# A minibinder against the strand edge and adjoining surface of a TIGR00725 family protein

The starting design was a 66-residue minibinder modelled against a bacterial TIGR00725 family protein. All structures and changes in binding described here came from computation, and none was checked by experiment.

Target sequence: MNKKLQIGIIGSAGTEEYPKAGQPKQEIFNIAYQLGKSIAKNGAILITGGKGGIMEYAAKGAKDVGGITVGVVKGEKRFTSNQYTDIEVVSGMVGSGGESIMVLMCDGIVGVGGGSGTLQELTIAYYNKIPTVLINTQKGWSKTLAGKYLDTRKKIKFQSAKTPEKAVKILFNLIRP

Starting binder sequence: SDEFIEFRFNRKYPKEEAFDLSLQILSKLSKNYLKKKGLEADLPRVEIFEKDGKLYFRFPLRKIKR

Predicted starting complex, target first:
Amino acid sequence: MNKKLQIGIIGSAGTEEYPKAGQPKQEIFNIAYQLGKSIAKNGAILITGGKGGIMEYAAKGAKDVGGITVGVVKGEKRFTSNQYTDIEVVSGMVGSGGESIMVLMCDGIVGVGGGSGTLQELTIAYYNKIPTVLINTQKGWSKTLAGKYLDTRKKIKFQSAKTPEKAVKILFNLIRP
Amino acid sequence: SDEFIEFRFNRKYPKEEAFDLSLQILSKLSKNYLKKKGLEADLPRVEIFEKDGKLYFRFPLRKIKR
């Protein structure tokens, strides 16, 4: 019982486009915060890319309840994990992609929003059958793929969730049914 | 090769706890990624050091024989 689950959060708000009328300001960042908080409250280690935006908000959410936070950073120079990241993981591998390493450290992942980089990470999770839950309320690849298989091979079905707490509950049940 | 996976602890952990966390995280990465690239962490060769008051664990990678 000493081994903690390693749960990743992927996505972005930087490429997210909001609906024109009635668009909520920065809702995705509060969702990221609540995801990180929920993951840590459930005793898991939070894994992110260590940078700003949703990664920083998720890390803050985890730290606010005493969680452990890990940032996966590329190379050794000019990386700066956000202020809420406890542990940095650095790959000195030639040609390594940070996206692959981060996703492959996880027992499960939650996606929210996201552009092409998120799609790449979802593809990696899919091929490796990593349990994945996607928030279905924020524009981006996570919403588009929530509840779906990525292709006709049906390797793993991305689950769908409306709230952070439900996403984490579903994810934990997938990892340890 | 000069390839490695390095863990940097930005807040204080007891050294043994930090090492155990590094091994846990590394184990998942080894199973899901390094093995596919024909690589493994050379655990006996781990480099442990402090820099600017932060604890570092650098695990060299080596080719899996055969």

The binder's first strand and the following loop ran alongside target residues Asp86 to Gly92, making backbone hydrogen bonds like those within a β-sheet. Its helix lay across the target's Ile101, Leu104 and Met105, and several binder side chains gathered around target Met93. Each variant was made from, and compared with, the best design so far, called the working design. All mutations were in the binder.

## The helix and the neighbouring strand

The first variant changed glutamine 24 to methionine and isoleucine 25 to leucine, and predicted binding improved. Gln24 had hydrogen bonded to the target's Lys4 backbone and Gln6, whereas Met24 rested against target Met1 and Lys3. Ile25 had met only target Met105, but Leu25 also reached Gln6, Val70 and Ile87. Leucine branches farther from the backbone and may have filled this largely nonpolar hollow better, although the mutations were not separated here. Both entered the working design.

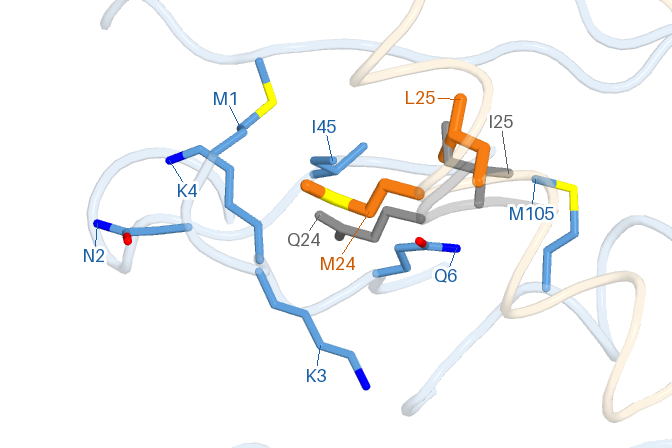
Glutamine 24 to methionine and isoleucine 25 to leucine near target Met1, Lys3, Gln6 and Met105, with old side chains gray, new ones orange and target residues blue. Throughout, dashed lines are the polar contacts of just the one model drawn; the text follows the consensus of the predictions, so the two can differ.

Mutating phenylalanines 4 and 7 to tyrosine, methionine 24 to phenylalanine and leucine 34 to methionine greatly reduced predicted binding. Tyr4 gained a hydrogen bond to target Glu76, Tyr7 added target Ile87, and Phe24 spread onto target Gln6 and Ile45. Leu25, however, lost Gln6, and position 34 lost its faint contact with target Met93. These shifts did not readily explain so large a decline.

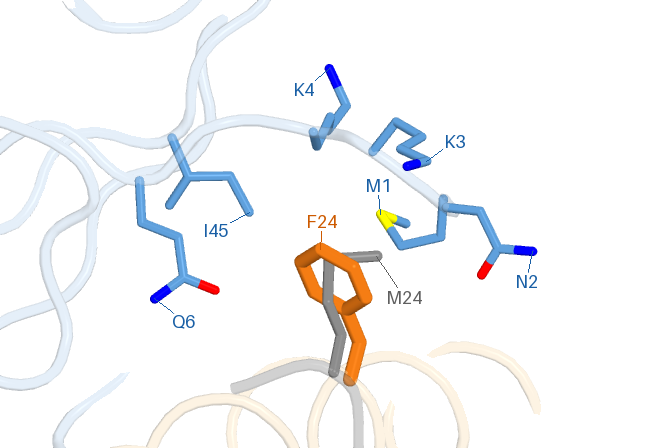
Methionine 24 to phenylalanine beside target Met1, Lys4, Gln6 and Ile45.

With phenylalanine 4 changed to tryptophan and methionine 24 back to glutamine, predicted binding was essentially unchanged. Trp4 kept the backbone bond to target Gly92 and extended over Glu76, Val90 and Ser91, while Gln24 recovered its earlier hydrogen bonds. Unless the effects cancelled, this pointed to Leu25 as the source of the earlier gain. Neither mutation was retained.

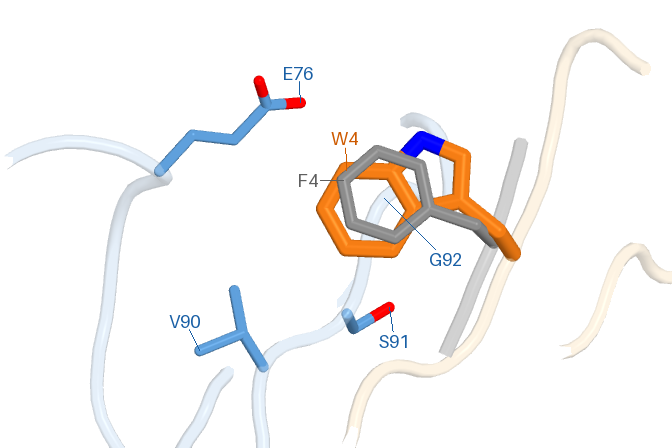
Phenylalanine 4 to tryptophan beside target Glu76, Val90, Ser91 and Gly92.

Predicted binding was reduced when phenylalanine 9 was changed to tryptophan and leucine 29 to valine. Trp9 met target Ile87 as phenylalanine had. Leu29 had bridged target Ile101 and Met105, but the shorter valine reached only Met105, a plausible cost on this hydrophobic surface.

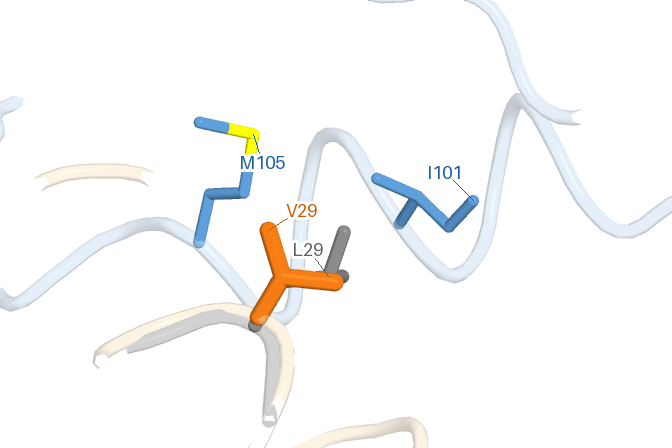
Leucine 29 to valine near target Ile101 and Met105.

## The paired strand and the surroundings of target Met93

Changing glutamate 3 to serine and isoleucine 5 to glutamate sharply reduced predicted binding, and the binder could no longer be placed reliably. Glu3 had contacted target Met93 and hydrogen bonded to the Val94 backbone, while Ile5 had lain against target Ser91. A charge in place of isoleucine may have been costly where the strands met.

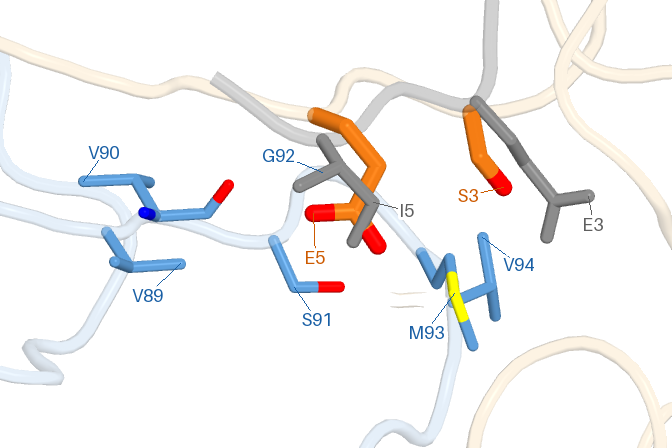
Isoleucine 5 to glutamate and glutamate 3 to serine, overlaid on the earlier pose, beside target Val89 to Val94.

The pairing of glutamate 6 to asparagine with arginine 8 to isoleucine left predicted binding about level. Ile8 gave up arginine's salt bridge to target Glu88 and its contacts with Glu76, Phe79 and Val90, while binder Asn10 picked up a hydrogen bond to Glu88. The backbone bonds to Val90 and Glu88 survived, suggesting that they mattered more than these side chains. The working design stayed the same.

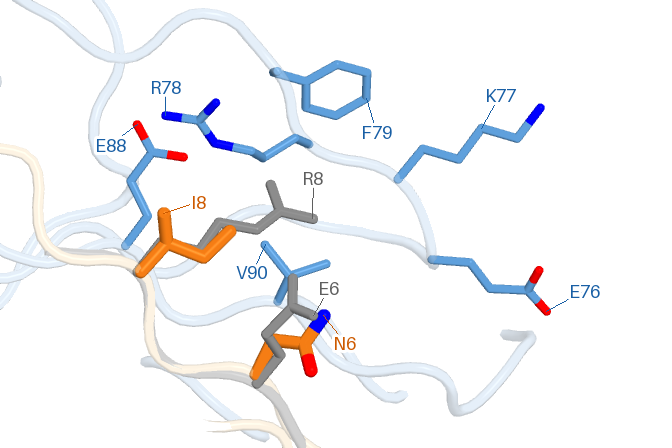
Arginine 8 to isoleucine and glutamate 6 to asparagine near target Glu76, Phe79, Glu88 and Val90.

Phenylalanine 4 to leucine, together with arginine 8 to aspartate, reduced predicted binding severely and left no dependable model of the complex. Aspartate would have faced the like charge of target Glu88, and it is a poor strand former. Losing the aromatic ring over target Gly92 may also have contributed.

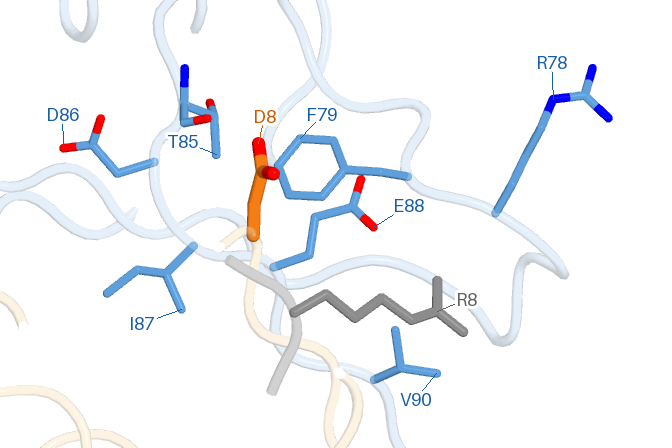
Arginine 8 to aspartate, overlaid on the earlier pose, near target Phe79, Asp86, Glu88 and Val90.

After mutation of lysine 54 to arginine and leucine 61 to glutamate, predicted binding was much reduced. Both positions, on the binder's fourth strand, kept their target partners, Phe79 and Met93 respectively. Contacts alone therefore gave no explanation, but a carboxylate against nonpolar Met93 seemed the likelier liability.

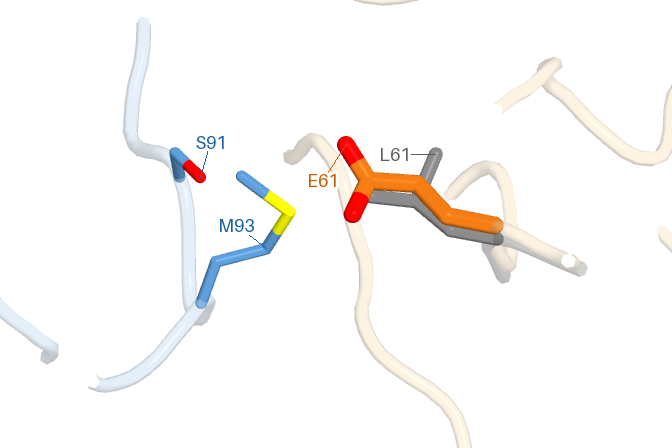
Leucine 61 to glutamate beside target Ser91 and Met93.

## The helix face and the connecting loop

The next variant combined aspartate 2 to glycine, phenylalanine 4 to tryptophan, lysine 28 to valine and tyrosine 33 to leucine, and it improved predicted binding. Lys28 had formed a salt bridge with target Asp107 but also sat near the positive target Lys3. Val28 shed both interactions and nestled against target Gln6, Met105 and Cys106. Leu33 kept target Met93 and Leu104 while releasing Ile101, Trp4 covered target Val90 to Gly92, and position 2 remained peripheral. Closer nonpolar packing may have helped, though no single mutation could be credited. All four were carried forward.

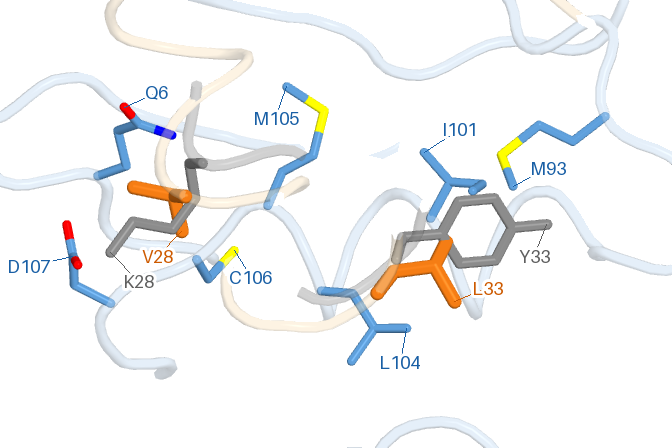
Lysine 28 to valine and tyrosine 33 to leucine among target Gln6, Met93, Leu104, Met105 and Asp107.

Tyrosine 13 to arginine and glutamate 17 to tryptophan together caused a large reduction in predicted binding, with the binder's position now uncertain. Tyr13 had only grazed target Ile68, Asp86 and Ile87, and Glu17 had touched target Met1. Such light contacts did not account for the loss, which may have arisen within the binder's own fold.

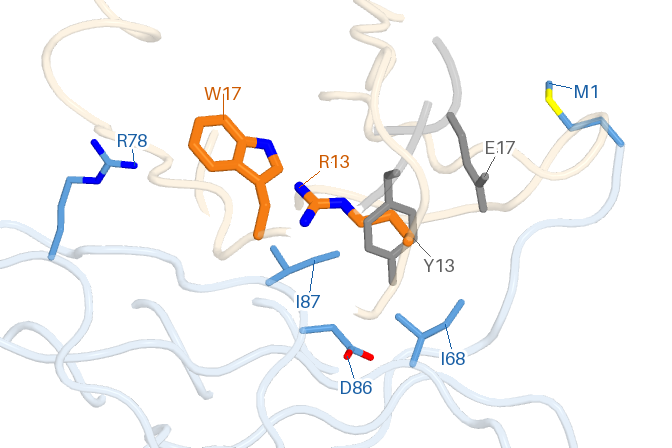
Tyrosine 13 to arginine and glutamate 17 to tryptophan near target Met1, Ile68, Asp86 and Ile87.

For glutamate 6 to alanine, phenylalanine 9 to leucine, asparagine 10 to arginine and glutamate 17 to alanine, predicted binding was heavily reduced, and no reliable arrangement emerged. Phe9 had covered target Ile87, and Asn10 had hydrogen bonded to the backbone of target Thr85 and Asp86. Disturbing this end of the strand pairing was one possible cause.

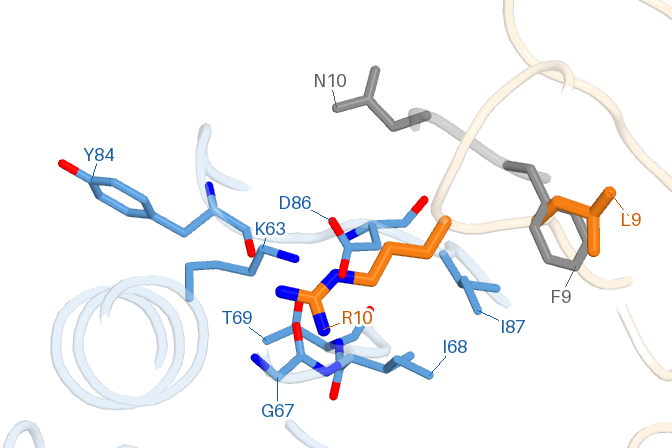
Asparagine 10 to arginine and phenylalanine 9 to leucine, overlaid on the earlier pose, near target Lys63, Asp86 and Ile87.

## The two faces of the strand and the adjacent helix

Exchanging glutamate 3 for aspartate and arginine 8 for serine made no appreciable difference to predicted binding. Asp3 preserved the contacts with target Met93 and Val94. Ser8 replaced the salt bridge to target Glu88 with a hydrogen bond, and binder Glu6 paired with target Arg78, perhaps in compensation. The variant was not adopted.

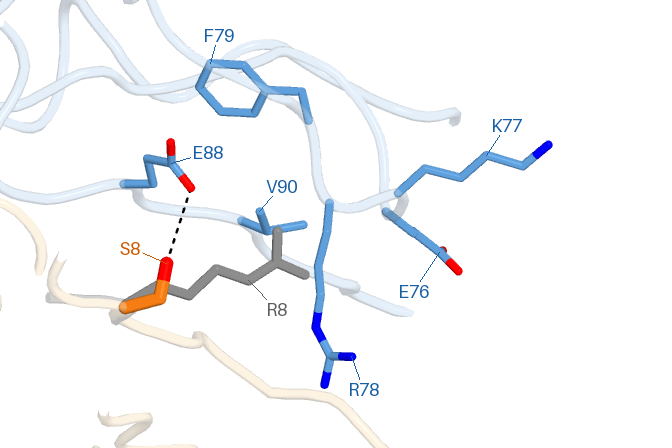
Arginine 8 to serine near target Arg78, Phe79, Glu88 and Val90.

Predicted binding was strongly reduced by phenylalanine 7 to tyrosine with leucine 39 to methionine, and the complex was not modelled with confidence. Phe7 had rested on target Val89, whereas Leu39 had merely brushed target Met93. Both variants containing Tyr7 had now fared badly, suggesting that a hydroxyl was poorly accommodated there, although it was never tested alone.

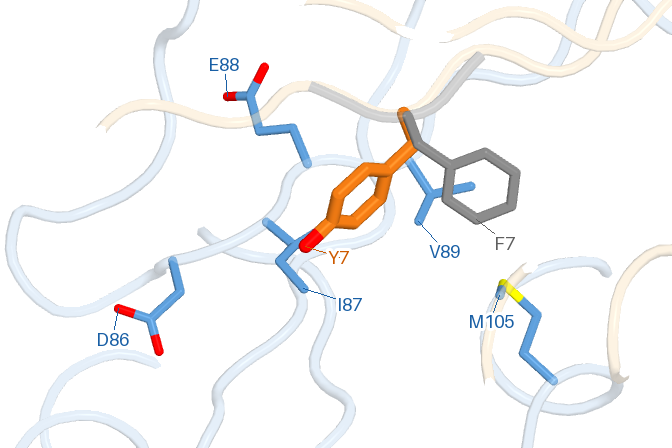
Phenylalanine 7 to tyrosine, overlaid on the earlier pose, near target Ile87, Val89 and Met105.

A variant carrying glutamate 6 to arginine, leucine 21 to serine, leucine 25 to aspartate and tyrosine 56 to histidine showed far lower predicted binding and no well-defined placement. Leu25 had been enclosed by target Gln6, Ile45, Val70, Ile87 and Met105, so burying a charge there was the most evident hazard. The other three positions had made more limited contact.

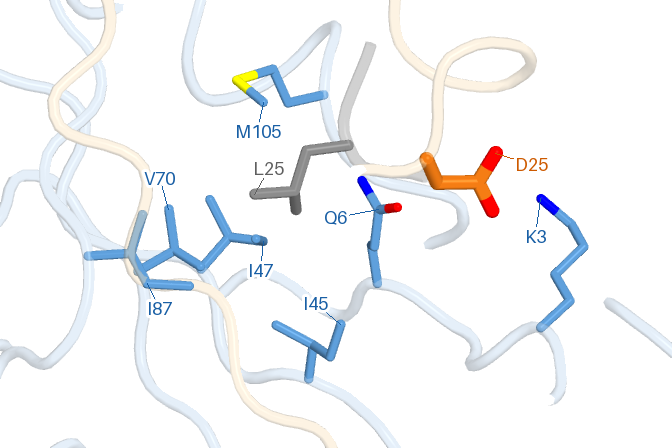
Leucine 25 to aspartate, overlaid on the earlier pose, among target Gln6, Ile45, Val70, Ile87 and Met105.

When arginine 8 and leucine 21 were both changed to methionine, along with asparagine 32 to leucine and leucine 33 to isoleucine, predicted binding dropped steeply. Met8 lost the salt bridge, but that had been tolerated before. Leu32 could not reproduce asparagine's hydrogen bonds to the backbone of target Leu104 and Cys106, and Ile33 traded target Met93 for Ile101. Binder Val28 and Leu29 also lost contacts, suggesting a less well seated helix.

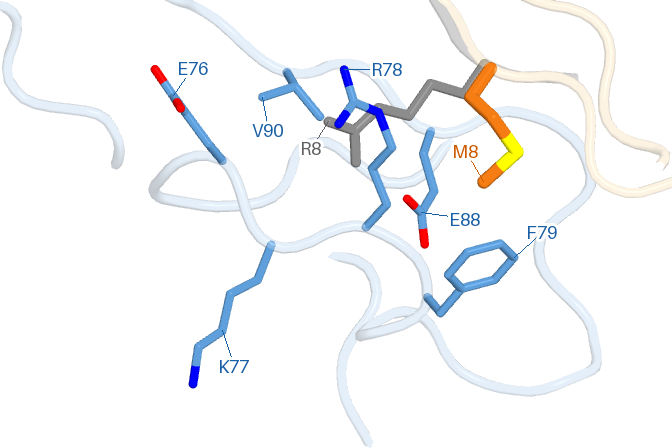
Arginine 8 to methionine near target Glu76, Phe79, Glu88 and Val90.

Arginine 8 to threonine, paired with leucine 21 to methionine, left predicted binding effectively unchanged. Thr8 held only the backbone bond to target Glu88, and Met21 moved from target Met1 to Ile68. This tolerance made positions 32 and 33 the likelier source of the preceding decline. The working design was kept.

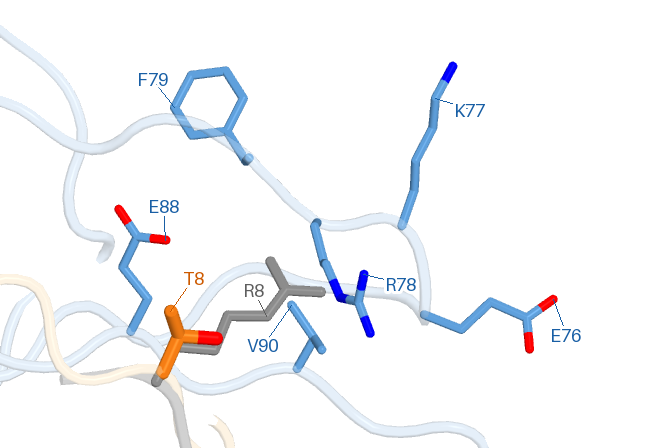
Arginine 8 to threonine near target Glu76, Phe79, Glu88 and Val90.

## The interface as a whole

The best design overall was the ninth variant, which had a confidently modelled interface and better predicted binding than the start. It differed from the starting binder by Gly2, Trp4, Met24, Leu25, Val28 and Leu33.

Final binder sequence: SGEWIEFRFNRKYPKEEAFDLSLMLLSVLSKNLLKKKGLEADLPRVEIFEKDGKLYFRFPLRKIKR

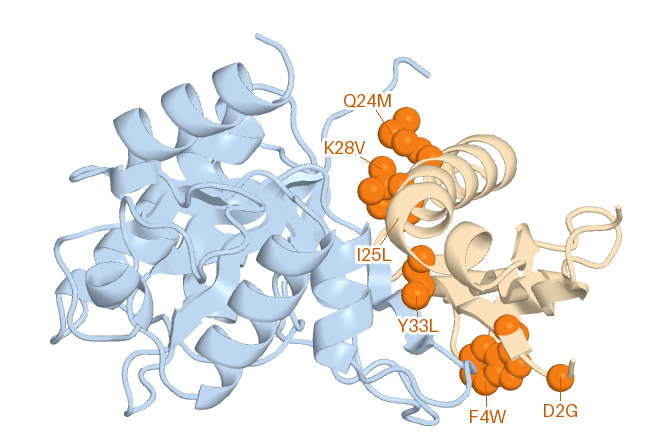
The final complex, with the target pale blue, the binder pale orange and side chains that differ from the start shown as orange spheres.

The predictions favored a binder strand paired with the target's edge through the backbone of positions 4, 6, 8 and 10. The better designs had an aromatic residue at 4, isoleucine at 5, and phenylalanines at 7 and 9 against target Val89 and Ile87. Position 8 accepted arginine, isoleucine, serine or threonine, so its salt bridge appeared dispensable.

On the helix, the predictions favored leucine at 25 in the hollow between target Val70, Ile87 and Met105, with nonpolar Val28, Leu29 and Leu33 alongside and Asn32 bonding to the target backbone. Position 24 tolerated methionine or glutamine, and Leu61 provided nonpolar cover for target Met93. Although all were tested alongside other mutations, the changes to avoid appeared to be acidic residues at 5, 8, 25 or 61, tyrosine at 7, a shorter side chain at 29, and loss of the asparagines at 10 and 32.